Side-chain changes in a minibinder against mono-oxygenase ydhR

A helical tryptophan, touched by both the side chains and the backbone of the binder, is the most distinctive residue of this site on mono-oxygenase ydhR from Alphaproteobacteria. The binder is a 74-residue miniprotein. All structures here are modelled, and every statement about binding is a prediction drawn from them rather than a measurement.

Target sequence: MIIALVQIPRSPKPPAEAAIKGGLASAPIYREVKGLISKHYLNGEAGGGGVYMFDTAENAQAWFNDEWPAWMESRFGTRPTLTIYDCHVVVDNVAGEVRVDGEPAELPA

Starting binder: SIKEKIESIAKQNKDALYEFLFEQFDGVAPSMFKQFDKNSPTFREIMRSALEDIGEEYGLTDEEVEELLELAMS

That tryptophan, target Trp71, meets binder Glu23, Val28 and Pro30. The binder's fourth helix runs along target Lys21, Ala25, Pro28, Ile29 and Glu32. Each candidate is made from, and compared with, the incumbent, the best design so far.

The first candidate, P30F/Q35L/E56W, is predicted to weaken binding greatly. In the incumbent, Pro30 rests on target Trp71, Gln35 grazes target Ala62 and Trp63, and Glu56 forms a salt bridge with target Lys21. The candidate cannot be placed reliably. Added bulk or the lost charge could be responsible, but the changes cannot be separated.

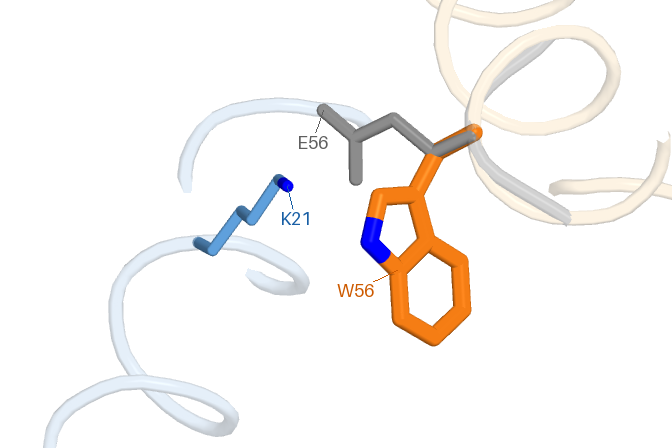
E56W beside target Lys21, with the candidate laid onto the earlier pose (old side chain gray, new orange, target residues blue). Each close-up shows one of several predicted models, with close polar atoms joined by dashes; a bond that most other predictions lack is treated as absent in the text.

With S49M, predicted affinity falls. Binder Ser49 hydrogen-bonds to the backbone of target Ala25, and the methionine variant has no dependable pose. Methionine lacks the donor group and may be too long for so close an approach.

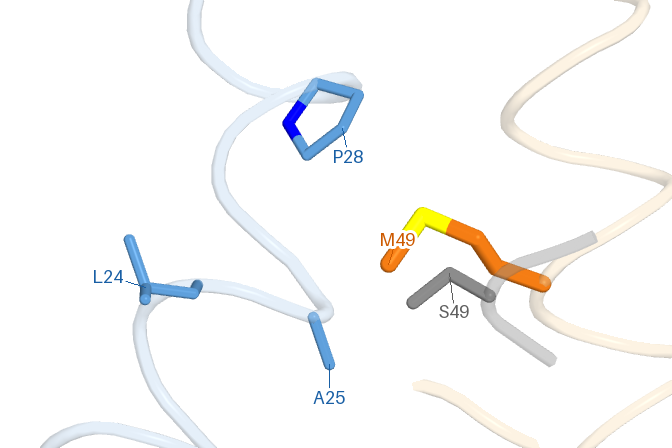
S49M with target Leu24, Ala25 and Pro28.

E56D leaves predicted binding about the same. Aspartate is shorter than glutamate but still pairs with target Lys21, suggesting that the flexible lysine accommodates either acid. The starting design stays in place.

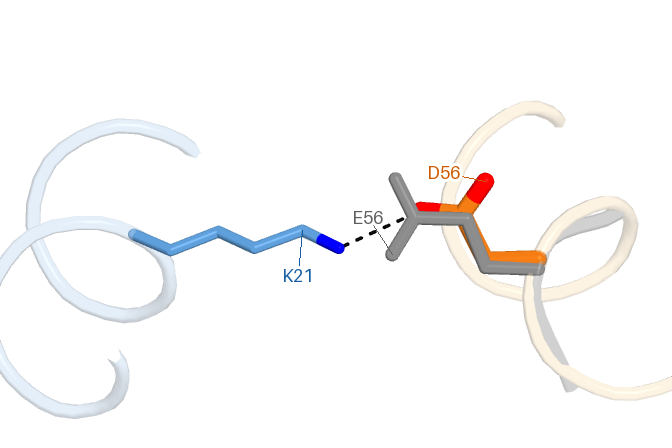
E56D with target Lys21.

Q24W comes out behind in the prediction. Binder Gln24, in the second helix, only brushes target Arg75, and the candidate yields no trustworthy arrangement of the complex. So faint an original contact does not explain the loss.

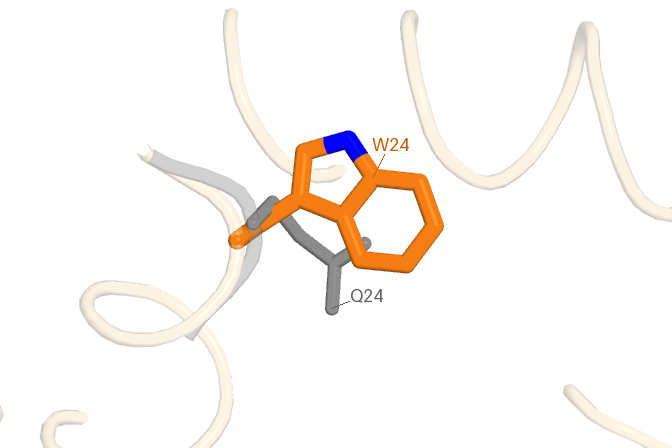
Q24W, with no target residue near enough to be drawn.

D53L is predicted to strengthen binding. Binder Asp53, in the fourth helix, hardly reaches target Ala25, whereas leucine packs against it. An alanine methyl group offers nothing to a carboxylate, so a nonpolar neighbour is probably easier to bury there. Leu53 is carried forward in the new incumbent.

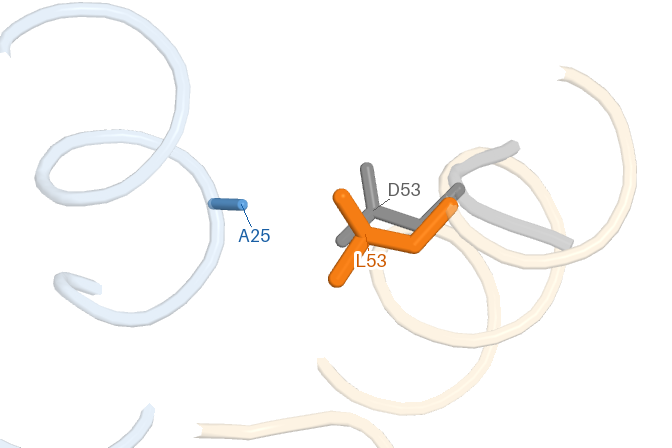
D53L with target Ala25.

V28S is predicted to impair binding. In this binder loop, serine keeps valine's contact with target Trp63 and its backbone hydrogen bond to target Trp71. The contacts therefore leave the result unexplained, although a small polar side chain plausibly covers an aromatic surface less well.

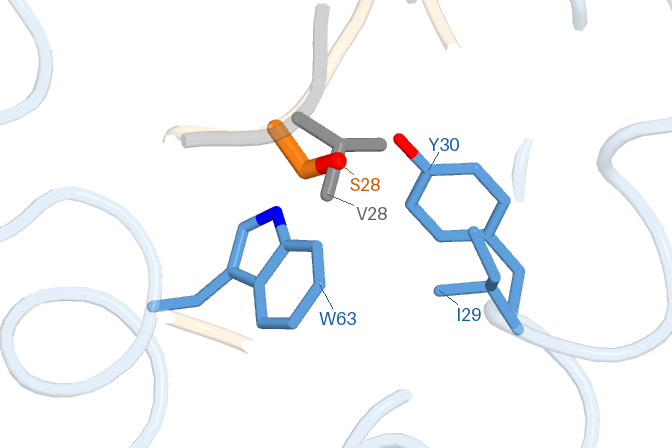
V28S among target Ile29, Tyr30 and Trp63.

E56D, now on the Leu53 background, comes out about level in the prediction. The salt bridge to target Lys21 survives, while packing against that lysine is lost, as is the contact between binder Ala29 and target Glu67. Neither seems to matter much, and the incumbent keeps Glu56.

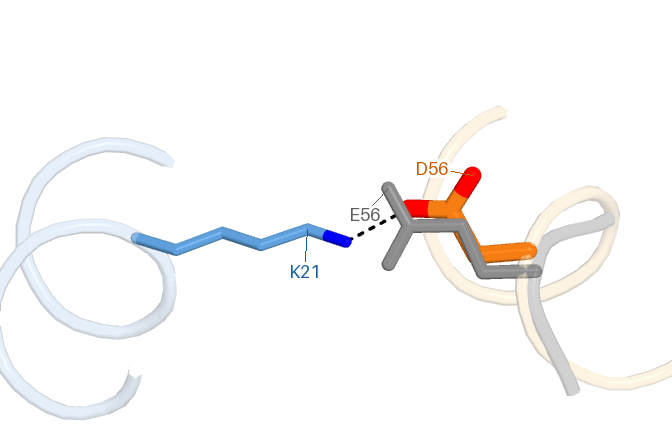
E56D next to target Lys21.

Predicted affinity holds roughly steady with E45W. Glutamate and tryptophan both lie against target Pro28, and the larger ring finds no further partner. Extra hydrophobic surface apparently adds little here, and the change is not kept.

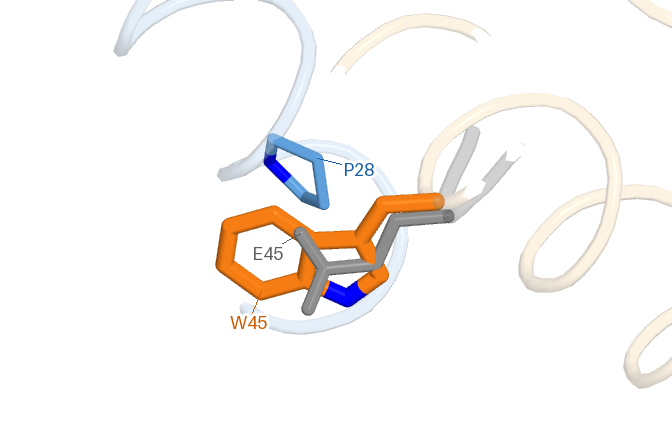
E45W with target Pro28.

M32I makes no appreciable difference to predicted binding. From the binder's third helix, isoleucine contacts target Trp63 as methionine does, so either nonpolar shape seems acceptable. The incumbent retains Met32.

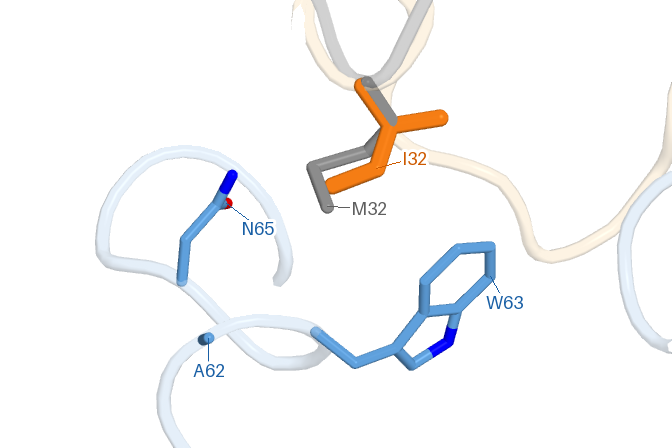
M32I with target Ala62, Trp63 and Asn65.

V28Y/P30Y/E45L comes out far behind in the prediction. In the incumbent, Val28 engages target Trp63 and Trp71, Pro30 sits on target Trp71, and Glu45 meets target Pro28. No reliable pose emerges for the candidate. Since binder position 45 tolerates tryptophan, crowding by the tyrosines is the likelier cause, though neither is tested alone.

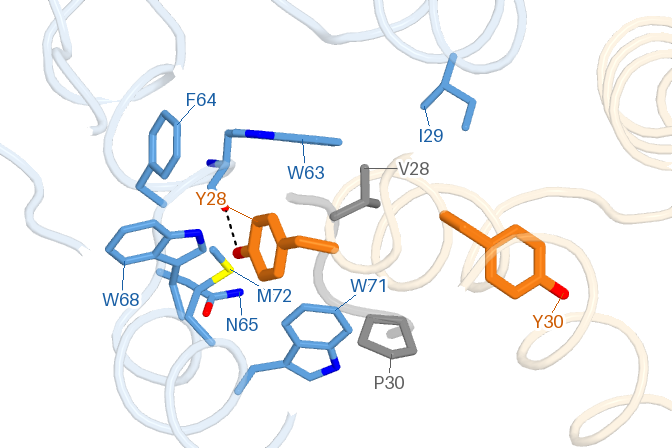
V28Y and P30Y with target Ile29, Trp63, Phe64, Asn65, Trp68, Trp71 and Met72.

F36G is predicted to weaken binding. Binder Phe36 reaches from a loop onto target Ile29 and Glu32, while glycine makes no lasting contact. Binder Glu45 and Ile46 also leave target Pro28, and binder Ala29 leaves target Glu67. New contacts join binder Phe22, Glu23 and Ser31 to target Trp71, Arg75 and Asn65, respectively, but they apparently do not make up for the missing ring.

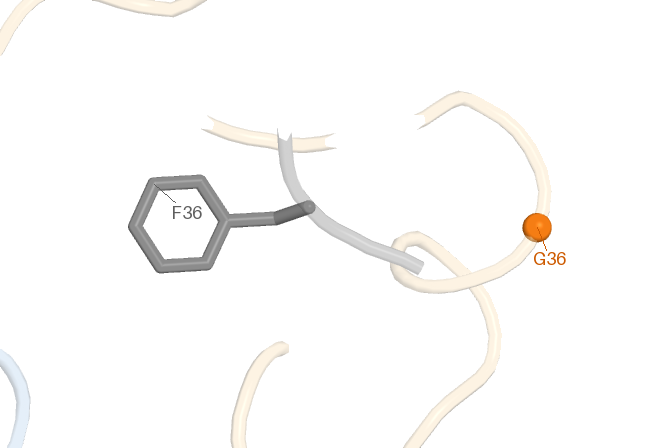
F36G, with the old binder laid onto the new pose and no target residue close enough to be drawn.

With I46E, predicted affinity falls steeply. Binder Ile46 lies against target Pro28 and Ile29, and the glutamate variant cannot be positioned with confidence. A likely reason is that a carboxylate on this nonpolar patch would have to shed water without gaining a polar partner.

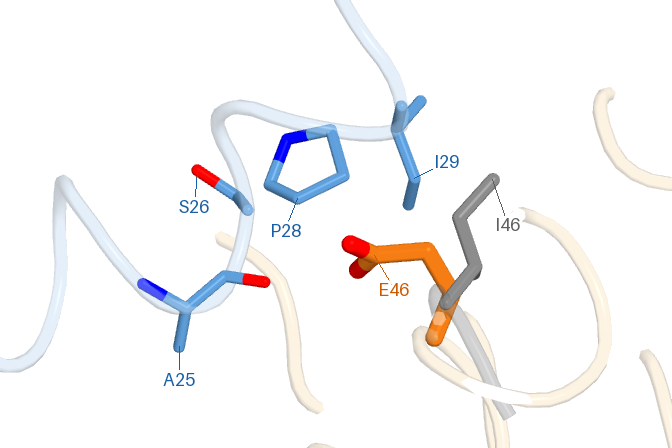
I46E with target Ala25, Ser26, Pro28 and Ile29.

I6L/E23S/A29N is predicted to impair binding. Binder position 6 has no stable target contact in either form. Ser23 gives up glutamate's packing on target Trp71 and only skims target Arg75, while Asn29 trades alanine's packing on target Glu67 and Trp68 for glancing contacts. The hydrogen bonds from binder Gly27, Val28 and Ser31 to target Trp68, Trp71 and Glu67 also vanish. This suggests a loosened loop, although no single change can be blamed.

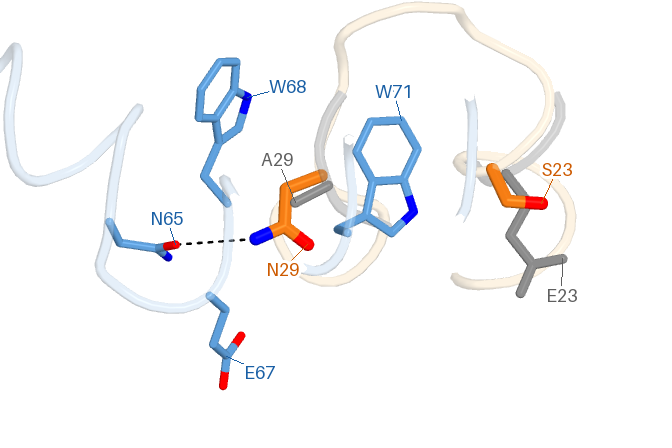
A29N and E23S with target Asn65, Glu67, Trp68 and Trp71.

E23Q/F25D/I46M comes out behind in the prediction. Binder Phe25 packs against target Ala25, Ser26 and Ile29; aspartate instead hydrogen-bonds to target Ser26 and Tyr30 and forms a salt bridge with target Lys39. Binder Gln23 exchanges packing on target Trp71 for a backbone hydrogen bond with target Arg75, and binder Met46 keeps isoleucine's partners and adds target Glu32.

The pose shifts, giving binder Glu19 and Phe22 new contacts but breaking the salt bridge from binder Asp26 to target Arg75, the hydrogen bond from binder Gly27 to target Trp68, and the packing of binder Val28 on target Trp63. The new interactions seem not to repay the loss of the original fit.

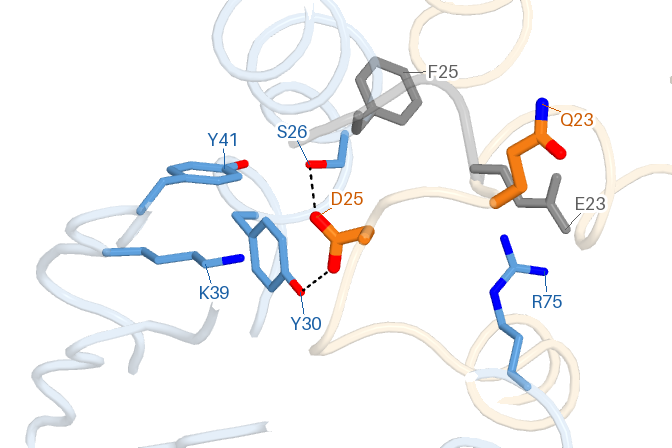
F25D and E23Q with target Ser26, Tyr30, Lys39, Tyr41 and Arg75, the old binder laid onto the new pose.

F25I is predicted to weaken binding severely. The incumbent's ring covers target Ala25, Ser26 and Ile29, and without it no credible pose is found. Isoleucine is also hydrophobic, so the position probably depends on the reach and flat shape of phenylalanine.

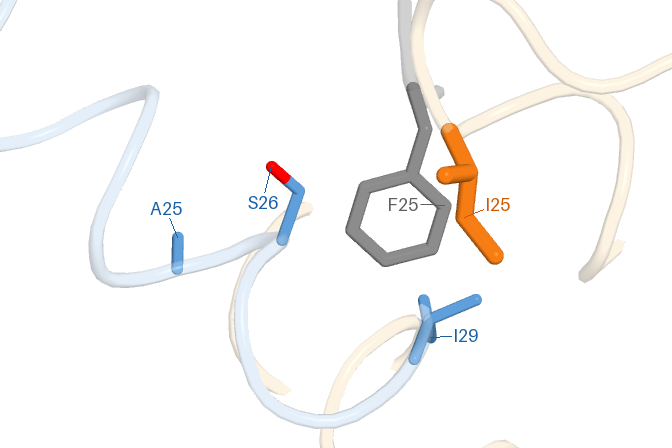
F25I with target Ala25, Ser26 and Ile29.

Predicted affinity rises with S49N. Like serine in the incumbent, asparagine packs on target Ala25 and hydrogen-bonds to its backbone, so the contacts alone do not account for the gain. The amide may offer better geometry, and a preference for a compact donor would also fit the methionine result. Asn49 joins Leu53 in the incumbent.

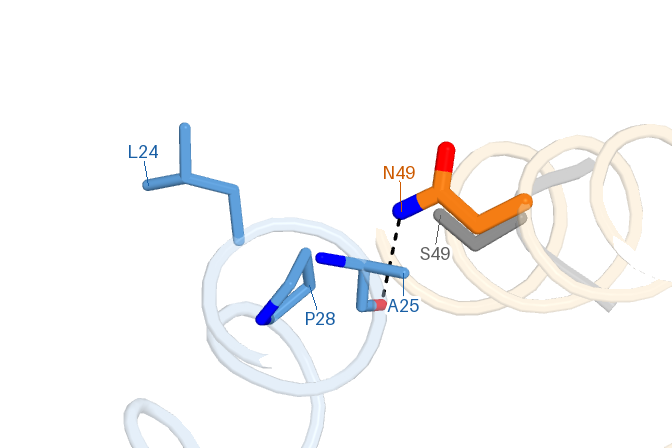
S49N with target Leu24, Ala25 and Pro28.

V28I leaves predicted affinity essentially unchanged. Isoleucine preserves the packing on target Ile29, Tyr30 and Trp63 and the backbone hydrogen bond to target Trp71, while binder Thr42 gains a hydrogen bond to target Glu32. There seems to be room for another carbon but no clear reward for it, and Val28 stays.

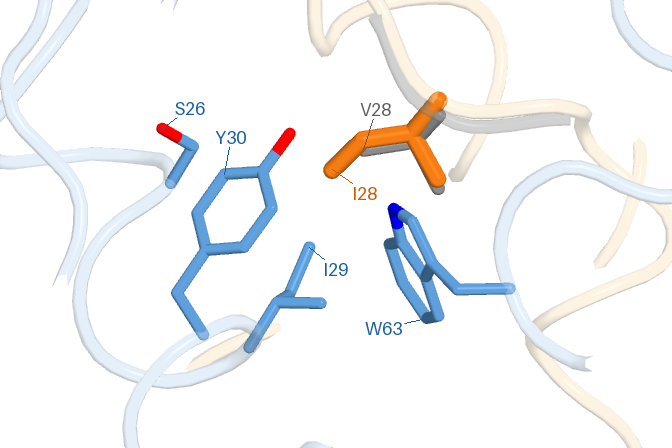
V28I among target Ser26, Ile29, Tyr30 and Trp63.

F22W/M32A/E56D comes out ahead in the prediction and becomes the incumbent. Each position keeps its partner: binder Trp22 lies on target Ile29, Ala32 on target Trp63, and Asp56 against target Lys21 with the salt bridge intact. Elsewhere, binder Ala29, Phe36 and Leu53 gain packing on target Trp71, Trp63 and Lys21, respectively. The smaller alanine may let its neighbours settle closer, or the larger ring may cover its partner better. E56D alone is neutral on earlier backgrounds, but neither of the other changes is isolated.

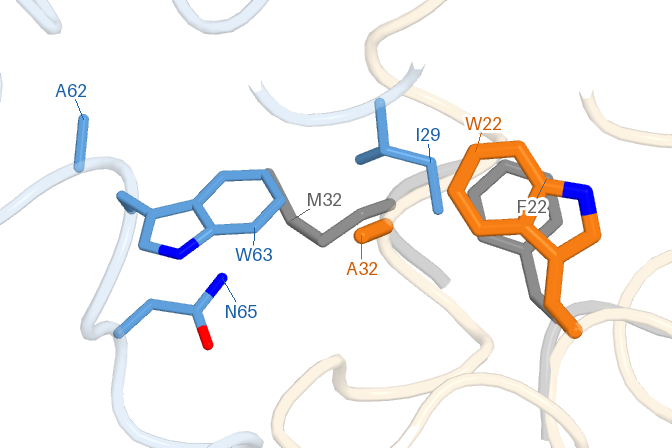
M32A and F22W with target Ile29, Ala62, Trp63 and Asn65.

The best design overall carries F22W/M32A/S49N/D53L/E56D. It is predicted to bind far more strongly than the starting design, and its interface is modelled with confidence.

Final binder: SIKEKIESIAKQNKDALYEFLWEQFDGVAPSAFKQFDKNSPTFREIMRNALELIGDEYGLTDEEVEELLELAMS

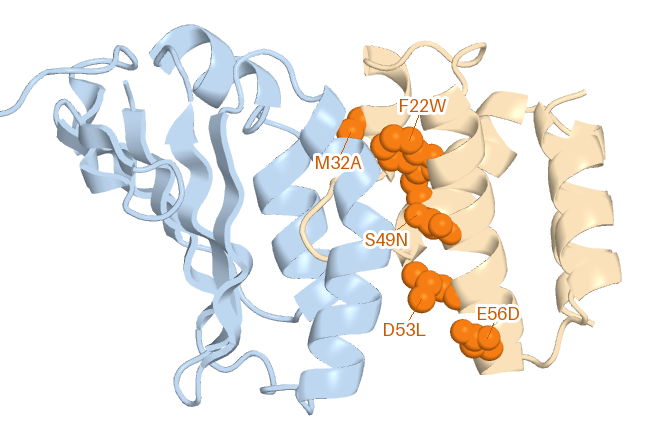
The final complex, with the target pale blue, the binder pale orange and side chains that differ from the start as orange spheres.

The predictions favor a binder that covers the target's nonpolar surface around Ala25, Pro28 and Ile29 with well-fitted side chains: phenylalanine at binder positions 25 and 36, isoleucine at 46 and leucine at 53. Binder position 28 suits valine or isoleucine against target Trp63, within a loop whose backbone hydrogen-bonds to target Trp68 and Trp71 and whose Asp26 pairs with target Arg75. Binder position 49 does best with asparagine facing the backbone of target Ala25, and either acid serves at binder position 56 opposite target Lys21. Binder Trp22 and Ala32 are supported only in combination, and positions 32 and 45 accept some variety.

The predictions disfavor, on the binder, a negative charge at position 46, isoleucine in place of the ring at 25, glycine at 36, serine at 28, methionine at 49 and tryptophan at 24. They also count against the combinations that put an aromatic residue in place of Pro30, and those that cost the loop its backbone hydrogen bonds to the target's tryptophans.